Nanobody design against a Myrmicinae galectin

The target was a galectin from ants of the subfamily Myrmicinae, possibly a single domain of the full protein. Its binding site lay across several beta strands and the loops beside them.

Target sequence: MTVDIGSKFRVGARLFIAGRLKLLPHSFYVNLQKGKAIYPHPVIPLHLNPRFLYGTSAPYVVMNCWNNGVWSHEERHQGHLSWMPGRDFLLTIRCEYEGYTIWLGNKMIGEFKHRLQSSIADTLRISGDVVLYQLSMSYA

Starting nanobody (VHH): QVQLVESGGGLVQPRGSLRLSCAASGFKLRYGFTSWYRQAPGKEREMVSTIQSLIDSTNYSDSVKGRFTISRDNAKNTVYLHMNSLKPEDTAVYYCNAEYWFKSPWGQGTQVTVSS

The two are predicted to dock like this:
């Protein structure tokens, strides 16, 4: 899914992703990116990549950004993740002053300091082993 | 067309109880946030309670904690506000608000009046 978000995702914004994991998930990703392109990769201030690896390990989240034709160094977050195959979830990305905070339900599961200005992103892209119910955005 | 319609308001005695309903049409409440706000005469609109229907997560303002309960019925596409131990200061127009994609529709409101 690709959605034009314009200038809406700035400091103070909260992006809510309501969905369900597929029964045998490998991974999915959420990109906050400049433009709709897939390849070559656009500028991506936030690439959020939950990984399940068909259940061969505990779930974890990888985060990175893409600029100047390369990925930066990735950050991994493995803490208390209650993602279950075939189950509904609420994933929240909060754009904070210092960076993004990532929430699963009511629990923060990771954070990613800004490496690029969040205002660069005008497009939301979600792809992978997920069924999307609804997207919404609010401001704190 | 997306729409929210509040109902269940009325006149009630102090310490009484009332149930408000917020019914949605044109979209489903079950995936998102639904909130009750209230506005008393001469005051700003204030948040009363919020429910996230997918994960059944609830929040309440301090002024109503322990007296009000928010709940959902996904089959009826409806969110409720159960109000107990009502006080004259609960007198207000009560509004329902929901989040649906990048829109935040409001209902028209329902009057609640608590009098001695």
């Amino acid at each position: 899914m690709t959605v034009d978000i314009g200038s809406k995702f700035r400091v103070g914004a909260r992006l809510f992703i309501a969905g369900r994991l597929k029964l045998l998930p490998h991974s999915f990703y959420v990109n906050l990116q400049k433009g709709k392109a897939i390849y070559p990769h656009p500028v991506i201030p936030l690439h959020l990549n939950p990984r399940f690896l068909y259940g061969t390990s505990a779930p974890y989240v990888v985060m990175n950004c893409w600029n100047n034709g390369v990925w930066s160094h990735e950050e991994r977050h493995q803490g208390h993740l209650s993602w279950m195959p075939g189950r509904d979830f609420l994933l929240t990305i909060r754009c904070e002053y210092e960076g993004y905070t990532i929430w699963l339900g009511n629990k923060m599961i990771g954070e990613f300091k800004h490496r690029l200005q969040s205002s660069i992103a005008d497009t939301l892209r979600i792809s992978g082993d997920v069924v999307l119910y609804q997207l919404s955005m609010s401001y704190a | 067309q997306v729409q929210l319609v509040e109902s269940g308001g009325g006149l009630v005695q102090p310490r009484g109880s009332l149930r408000l309903s917020c019914a949605a049409s044109g979209f489903k409440l079950r995936y998102g946030f639904t909130s009750w706000y209230r506005q008393a005469p001469g005051k700003e609109r204030e948040m009363v309670s919020t429910i996230q229907s997918l994960i059944d997560s609830t929040n309440y303002s301090d002024s109503v904690k322990g007296r009000f309960t928010i709940s959902r019925d996904n089959a009826k596409n409806t969110v409720y506000l159960h109000m107990n131990s009502l006080k004259p200061e609960d007198t207000a127009v009560y509004y329902c608000n929901a989040e649906y994609w990048f829109k935040s529709p409001w209902g028209q409101g329902t009057q609640v009046t608590v009098s001695s």

All structures and binding outcomes here came from computational prediction, and none was measured experimentally. Residues are numbered sequentially along each chain, without an antibody numbering scheme. Mutations were made in the nanobody, and each variant was compared with the running best, initially the starting design.

The first variant, Y31F with W101R, was predicted to boost binding and became the running best. In CDR1, Phe31 lay against the target's Tyr133 and Gln134, as tyrosine had. In CDR3, Arg101 gave up tryptophan's packing against target Met1, Gln134 and Leu135, but kept the backbone hydrogen bond to Leu135 and added one to Met137. This longer backbone pairing may have helped, though neither mutation was tried alone.

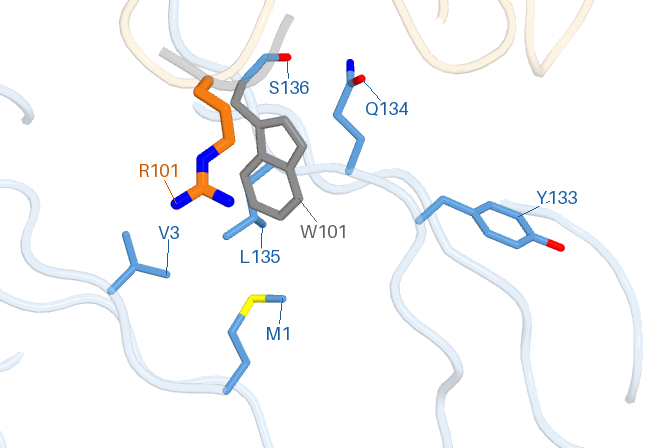
W101R near target Met1, Gln134 and Leu135, with the old side chain gray, the new one orange and target residues blue. Only one of the repeated predictions is pictured each time, with dashes for its possible hydrogen bonds; the text counts only contacts that most of the models share.

F31Y, F33T and R101W together were expected to reduce affinity. The two reversions restored the original packing and cost the backbone bond to target Met137. The short Thr33 also lost phenylalanine's contact with target Phe16 and Leu90, probably leaving that hydrophobic patch less covered.

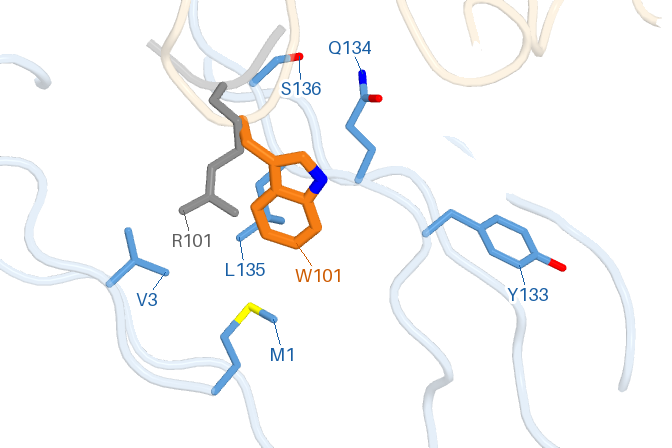
R101W beside target Met1, Gln134 and Leu135.

With F31N and Y100F, the modelled interaction got weaker. Asn31 still met target Tyr133 and Gln134, although a small amide offers less nonpolar surface than a ring. In CDR3, Phe100 only grazed target Gln134, against which tyrosine had rested, and Phe102 lost target Lys8.

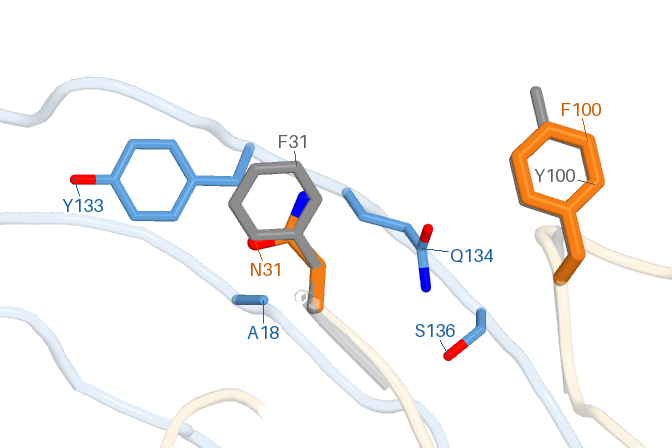
F31N and Y100F among target Tyr133, Gln134 and Ser136.

Pairing F31M with Y100L was predicted to diminish binding sharply. Flexible aliphatic chains replaced the rings flanking target Gln134. The nanobody could not be placed reliably, so the contacts offered no explanation.

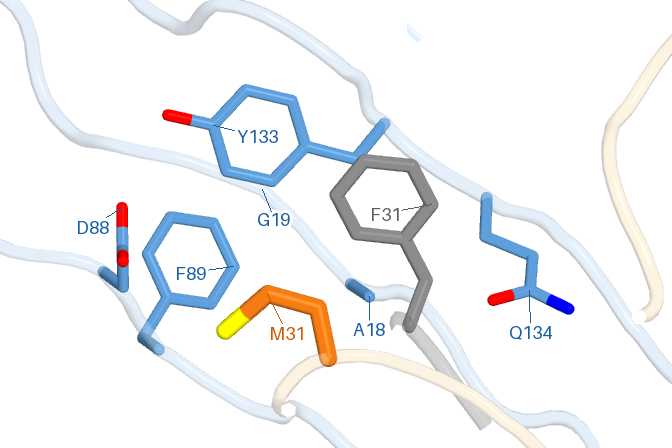
F31M near target Ala18, Tyr133 and Gln134.

S57A plus R101L brought a large drop in expected affinity. In CDR2, Ala57 lacked the hydroxyl that had bonded to target Asn106. Leu101 kept the backbone bonds to target Leu135 and Met137, so the loss may have come from the missing hydroxyl, arginine's missing charge, or both.

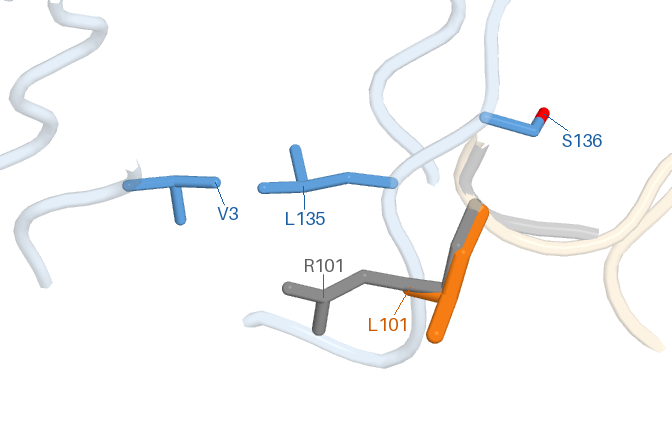
R101L beside target Val3, Leu135 and Ser136.

F31Y with E99D left predicted binding about the same, and the running best was kept. Tyr31 made phenylalanine's contacts with target Tyr133 and Gln134, while the shorter Asp99 only brushed target Ser138, which glutamate had lain against. Either ring seemed acceptable at position 31, hinting that the earlier gain owed more to Arg101.

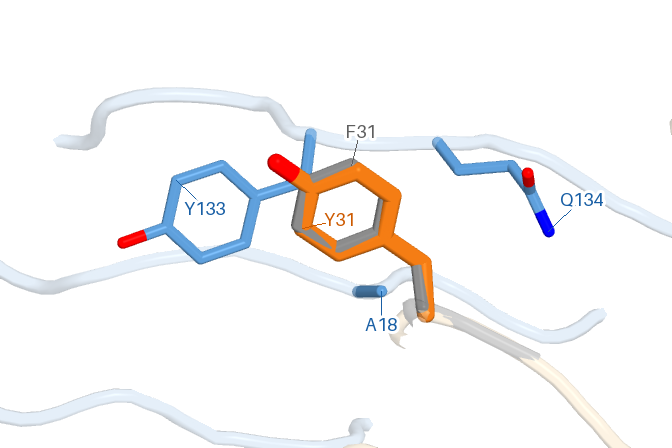
F31Y next to target Ala18, Tyr133 and Gln134.

The modelled interaction became much weaker with F31K and R101Y. A charge replaced the ring beside target Tyr133, and a ring replaced the charge beside target Leu135. No dependable binding arrangement emerged to show which mattered.

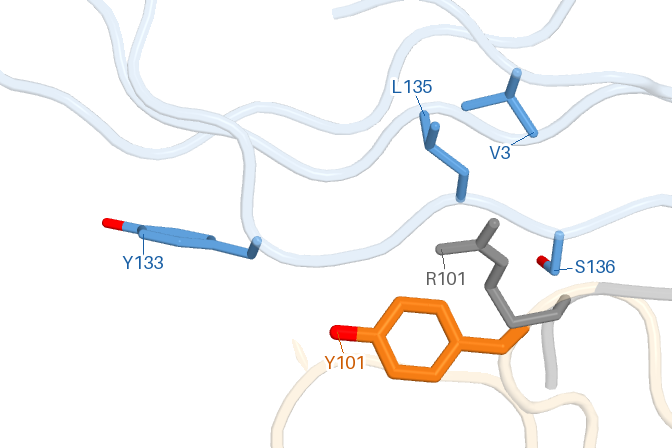
R101Y near target Val3, Tyr133 and Leu135.

Combining E99D with F102V was expected to reduce affinity. Phe102 had spanned target Val3, Ile5, Lys8 and Met137, whereas valine merely skimmed the latter two. Asp99 again made little contact, and the nanobody's Arg101 lost its bond to target Leu135. Since E99D had appeared in a neutral variant, the smaller Val102 was the likelier cause.

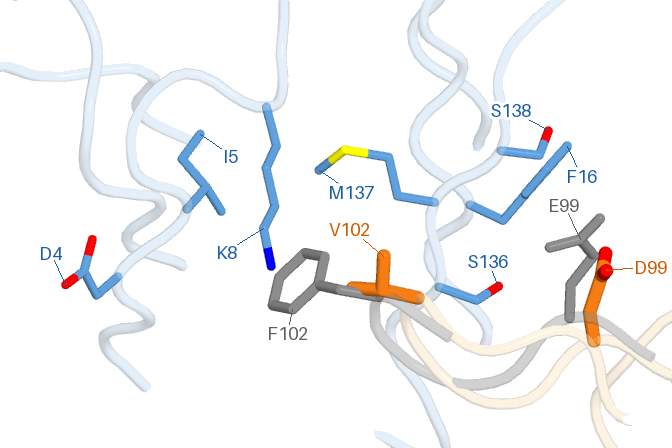
F102V and E99D with target Ile5, Lys8, Phe16, Met137 and Ser138.

F31Y, G32A and L54K were predicted to diminish binding greatly, and their placement on the target was uncertain. Leu54 had sat against target Ala18, Asp88 and Tyr133, a partly nonpolar spot that may not suit lysine despite the nearby acid. Ala32 could also have strained CDR1, where glycine had just touched target Gln134.

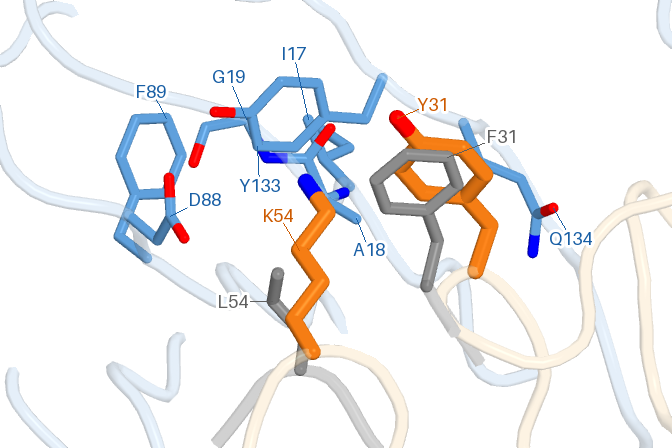
L54K and F31Y near target Ala18, Asp88 and Tyr133, with the variant laid onto the earlier design's pose.

L54I, E99L and S104N were expected to enhance affinity, and all three were carried into the new running best. Ile54 stayed on target Asp88 but traded Ala18 and Tyr133 for Phe89 and Leu90. Leu99 kept contact with target Ser138, reached Phe16 and made a backbone hydrogen bond to Gln134, while Asn104 came lightly against target Met137. Setting leucine in place of an acid beside an aromatic ring plausibly helped. The nanobody's Ser57 lost its bond to target Asn106, so that bond appeared dispensable here.

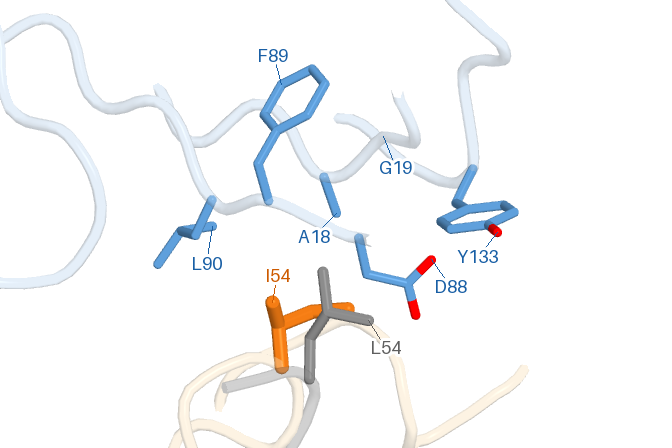
L54I among target Ala18, Asp88, Phe89 and Leu90.

With F33W and I55W, predicted binding fell steeply. Phe33 had rested on target Phe16, and Ile55 on target Leu90 and Gly105. The tryptophans may have been too bulky, but no trustworthy complex was obtained to check this.

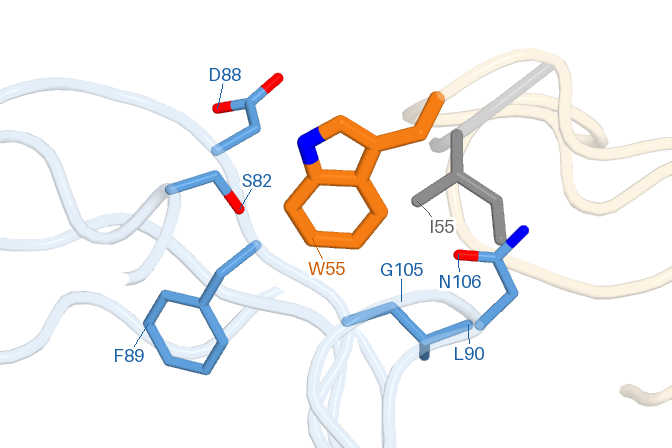
I55W near target Leu90, Gly105 and Asn106.

R30S, F31L and F102M made the modelled interaction far weaker. Ser30 could not form arginine's salt bridge to target Asp88. Leu31 kept its neighbours, but Met102 held only target Met137, losing Val3, Ile5 and Lys8. As with valine, this suggested that position 102 benefited from a broad ring, although the lost salt bridge could also have counted.

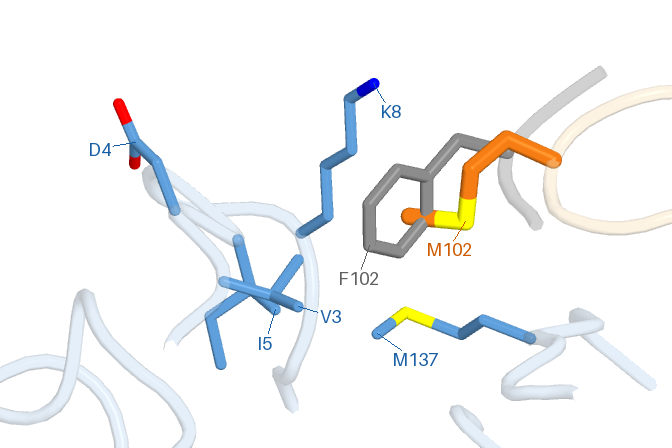
F102M with target Val3, Ile5, Lys8 and Met137.

F31H with I55L was expected to reduce affinity substantially. His31 still lay against target Tyr133 and Gln134, and Leu55 against target Leu90 and Gly105, so the contacts did not explain the result. Histidine's polarity or leucine's different branching might have spoiled the fit.

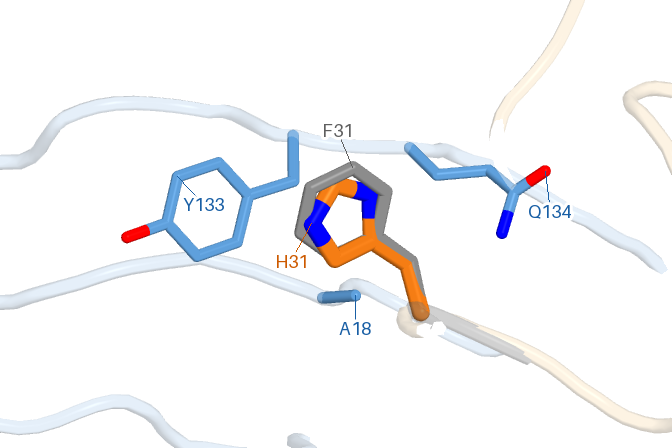
F31H beside target Ala18, Tyr133 and Gln134.

A large loss of binding was predicted for F31R with N104H, which could not be positioned with confidence. Asn104 had made only glancing contact with target Met137. Arg31, like lysine before it, put a positive charge where a ring had met target Tyr133, making it the stronger suspect.

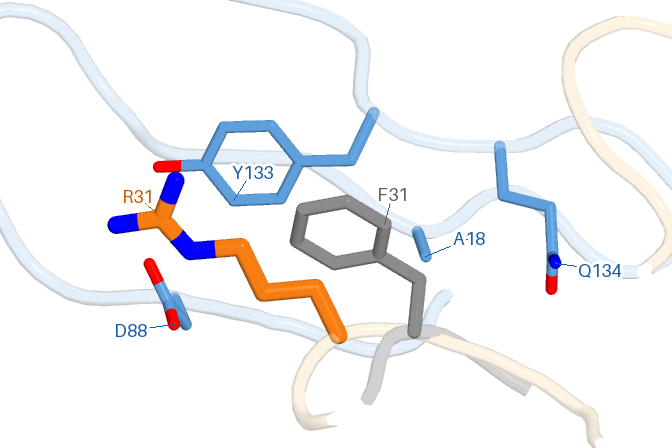
F31R near target Asp88, Tyr133 and Gln134.

F31A and L99Q weakened the modelled interaction considerably. Ala31 no longer reached target Tyr133. Gln99 stayed on target Phe16 and hydrogen-bonded to Ser136, but lost the backbone bond to Gln134. The rest of CDR3 loosened from target Gln134, Leu135 and Ile5, which the new polar contact apparently could not offset.

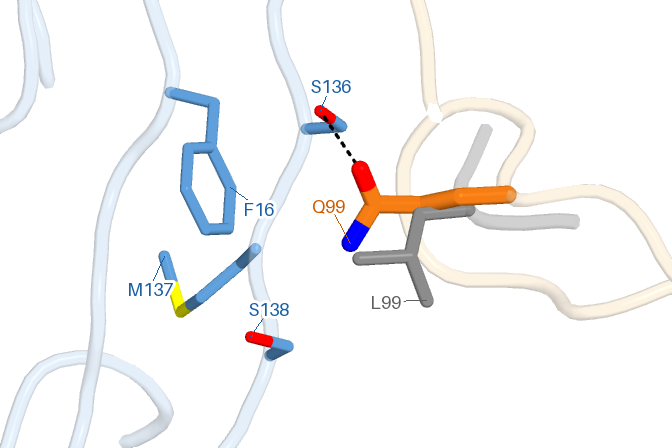
L99Q with target Phe16, Ser136 and Ser138.

For F33L with Y100R, expected affinity was much lower. Leu33 lost steady contact with target Phe16, and Arg100 only brushed target Gln134, Leu135 and Ser136. Flat rings seemed to fill these places better.

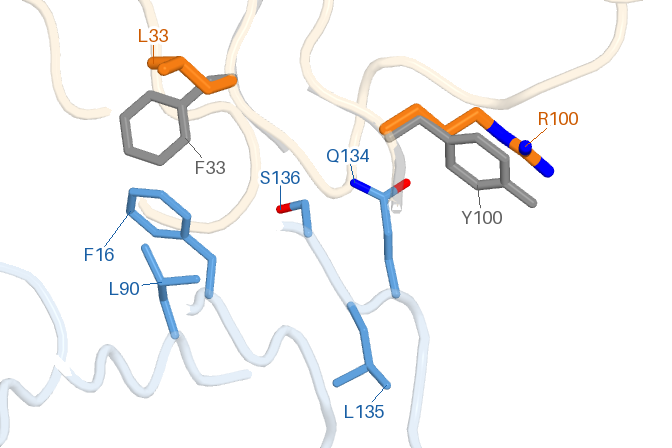
Y100R and F33L near target Phe16, Leu90, Gln134 and Ser136.

L99S and Y100M were predicted to diminish binding markedly. Ser99 gave up leucine's packing on target Phe16 and Ser138, and Met100 made only faint contact with target Gln134. The nanobody's Arg101 also lost its bond to target Met137, suggesting that these side chains helped hold the CDR3 backbone in place.

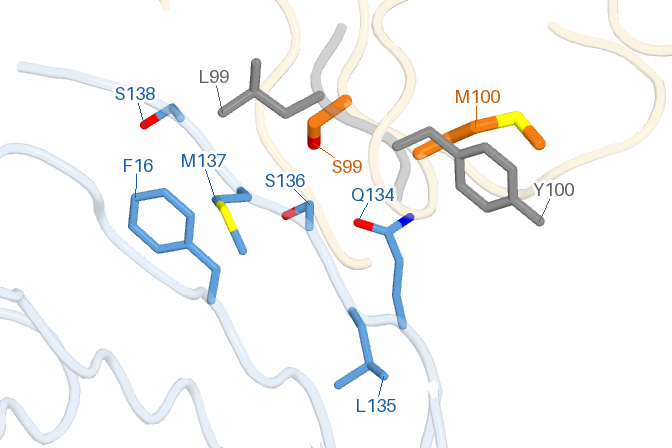
L99S and Y100M among target Phe16, Gln134, Met137 and Ser138.

F33Y with Y100F was predicted to boost binding and became the running best. Both rings kept their partners, Tyr33 on target Phe16 and Phe100 on target Gln134. The nanobody's Ser57 regained its bond to target Asn106 and Phe102 gained a backbone bond to target Tyr139, while contacts with target Leu90 (from Ile54) and Ser138 (from Leu99) lapsed. A subtle reseating may explain the gain. It also suggested that Asn31 had been the costly partner when Y100F was tried earlier.

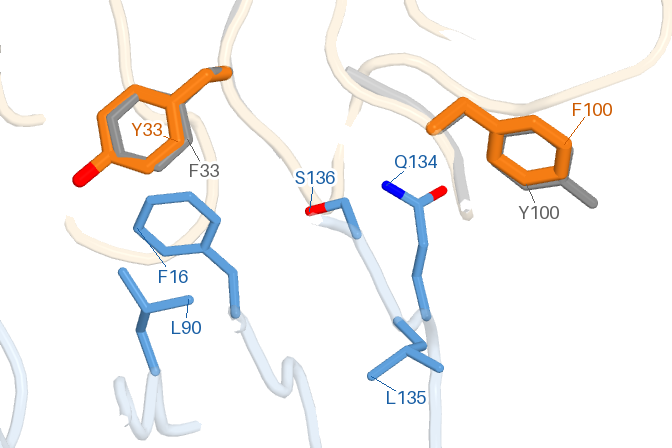
Y100F and F33Y with target Phe16, Leu90 and Gln134.

That variant was the best overall. It carried Y31F, F33Y, L54I, E99L, Y100F, W101R and S104N, had a confidently modelled interface, and was expected to bind far more strongly than the starting design.

Final sequence: QVQLVESGGGLVQPRGSLRLSCAASGFKLRFGYTSWYRQAPGKEREMVSTIQSIIDSTNYSDSVKGRFTISRDNAKNTVYLHMNSLKPEDTAVYYCNALFRFKNPWGQGTQVTVSS

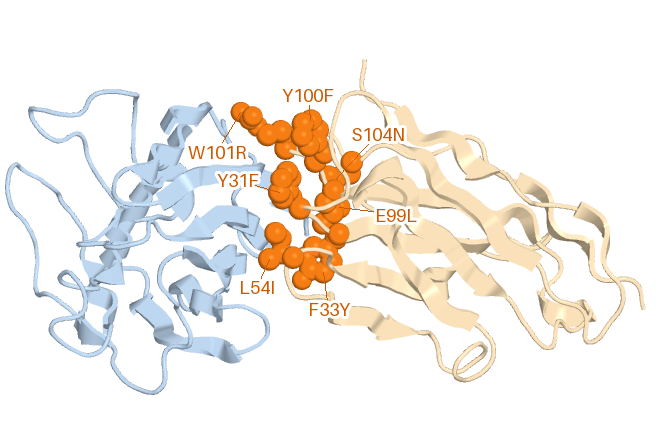
The final complex, with the target pale blue, the nanobody pale orange and side chains that differ from the start as orange spheres.

The predictions favored a CDR3 that paired its backbone with target Leu135 and Met137, with arginine at position 101. Around it they favored Leu99 against target Phe16, an aromatic ring at 100 against target Gln134, and Phe102 across target Val3, Ile5, Lys8 and Met137. In CDR1 they preferred phenylalanine or tyrosine at 31, facing target Tyr133 and Gln134, and at 33, facing target Phe16. In CDR2, isoleucines at 54 and 55 covered target Asp88 to Leu90 and Gly105, with Ser57 able to bond to target Asn106.

Because mutations always came in groups, these preferences remained inferences. The predictions argued against charged, small or aliphatic residues at 31, loss of the ring at 33, 100 or 102, lysine at 54, and tryptophans at 33 and 55 together.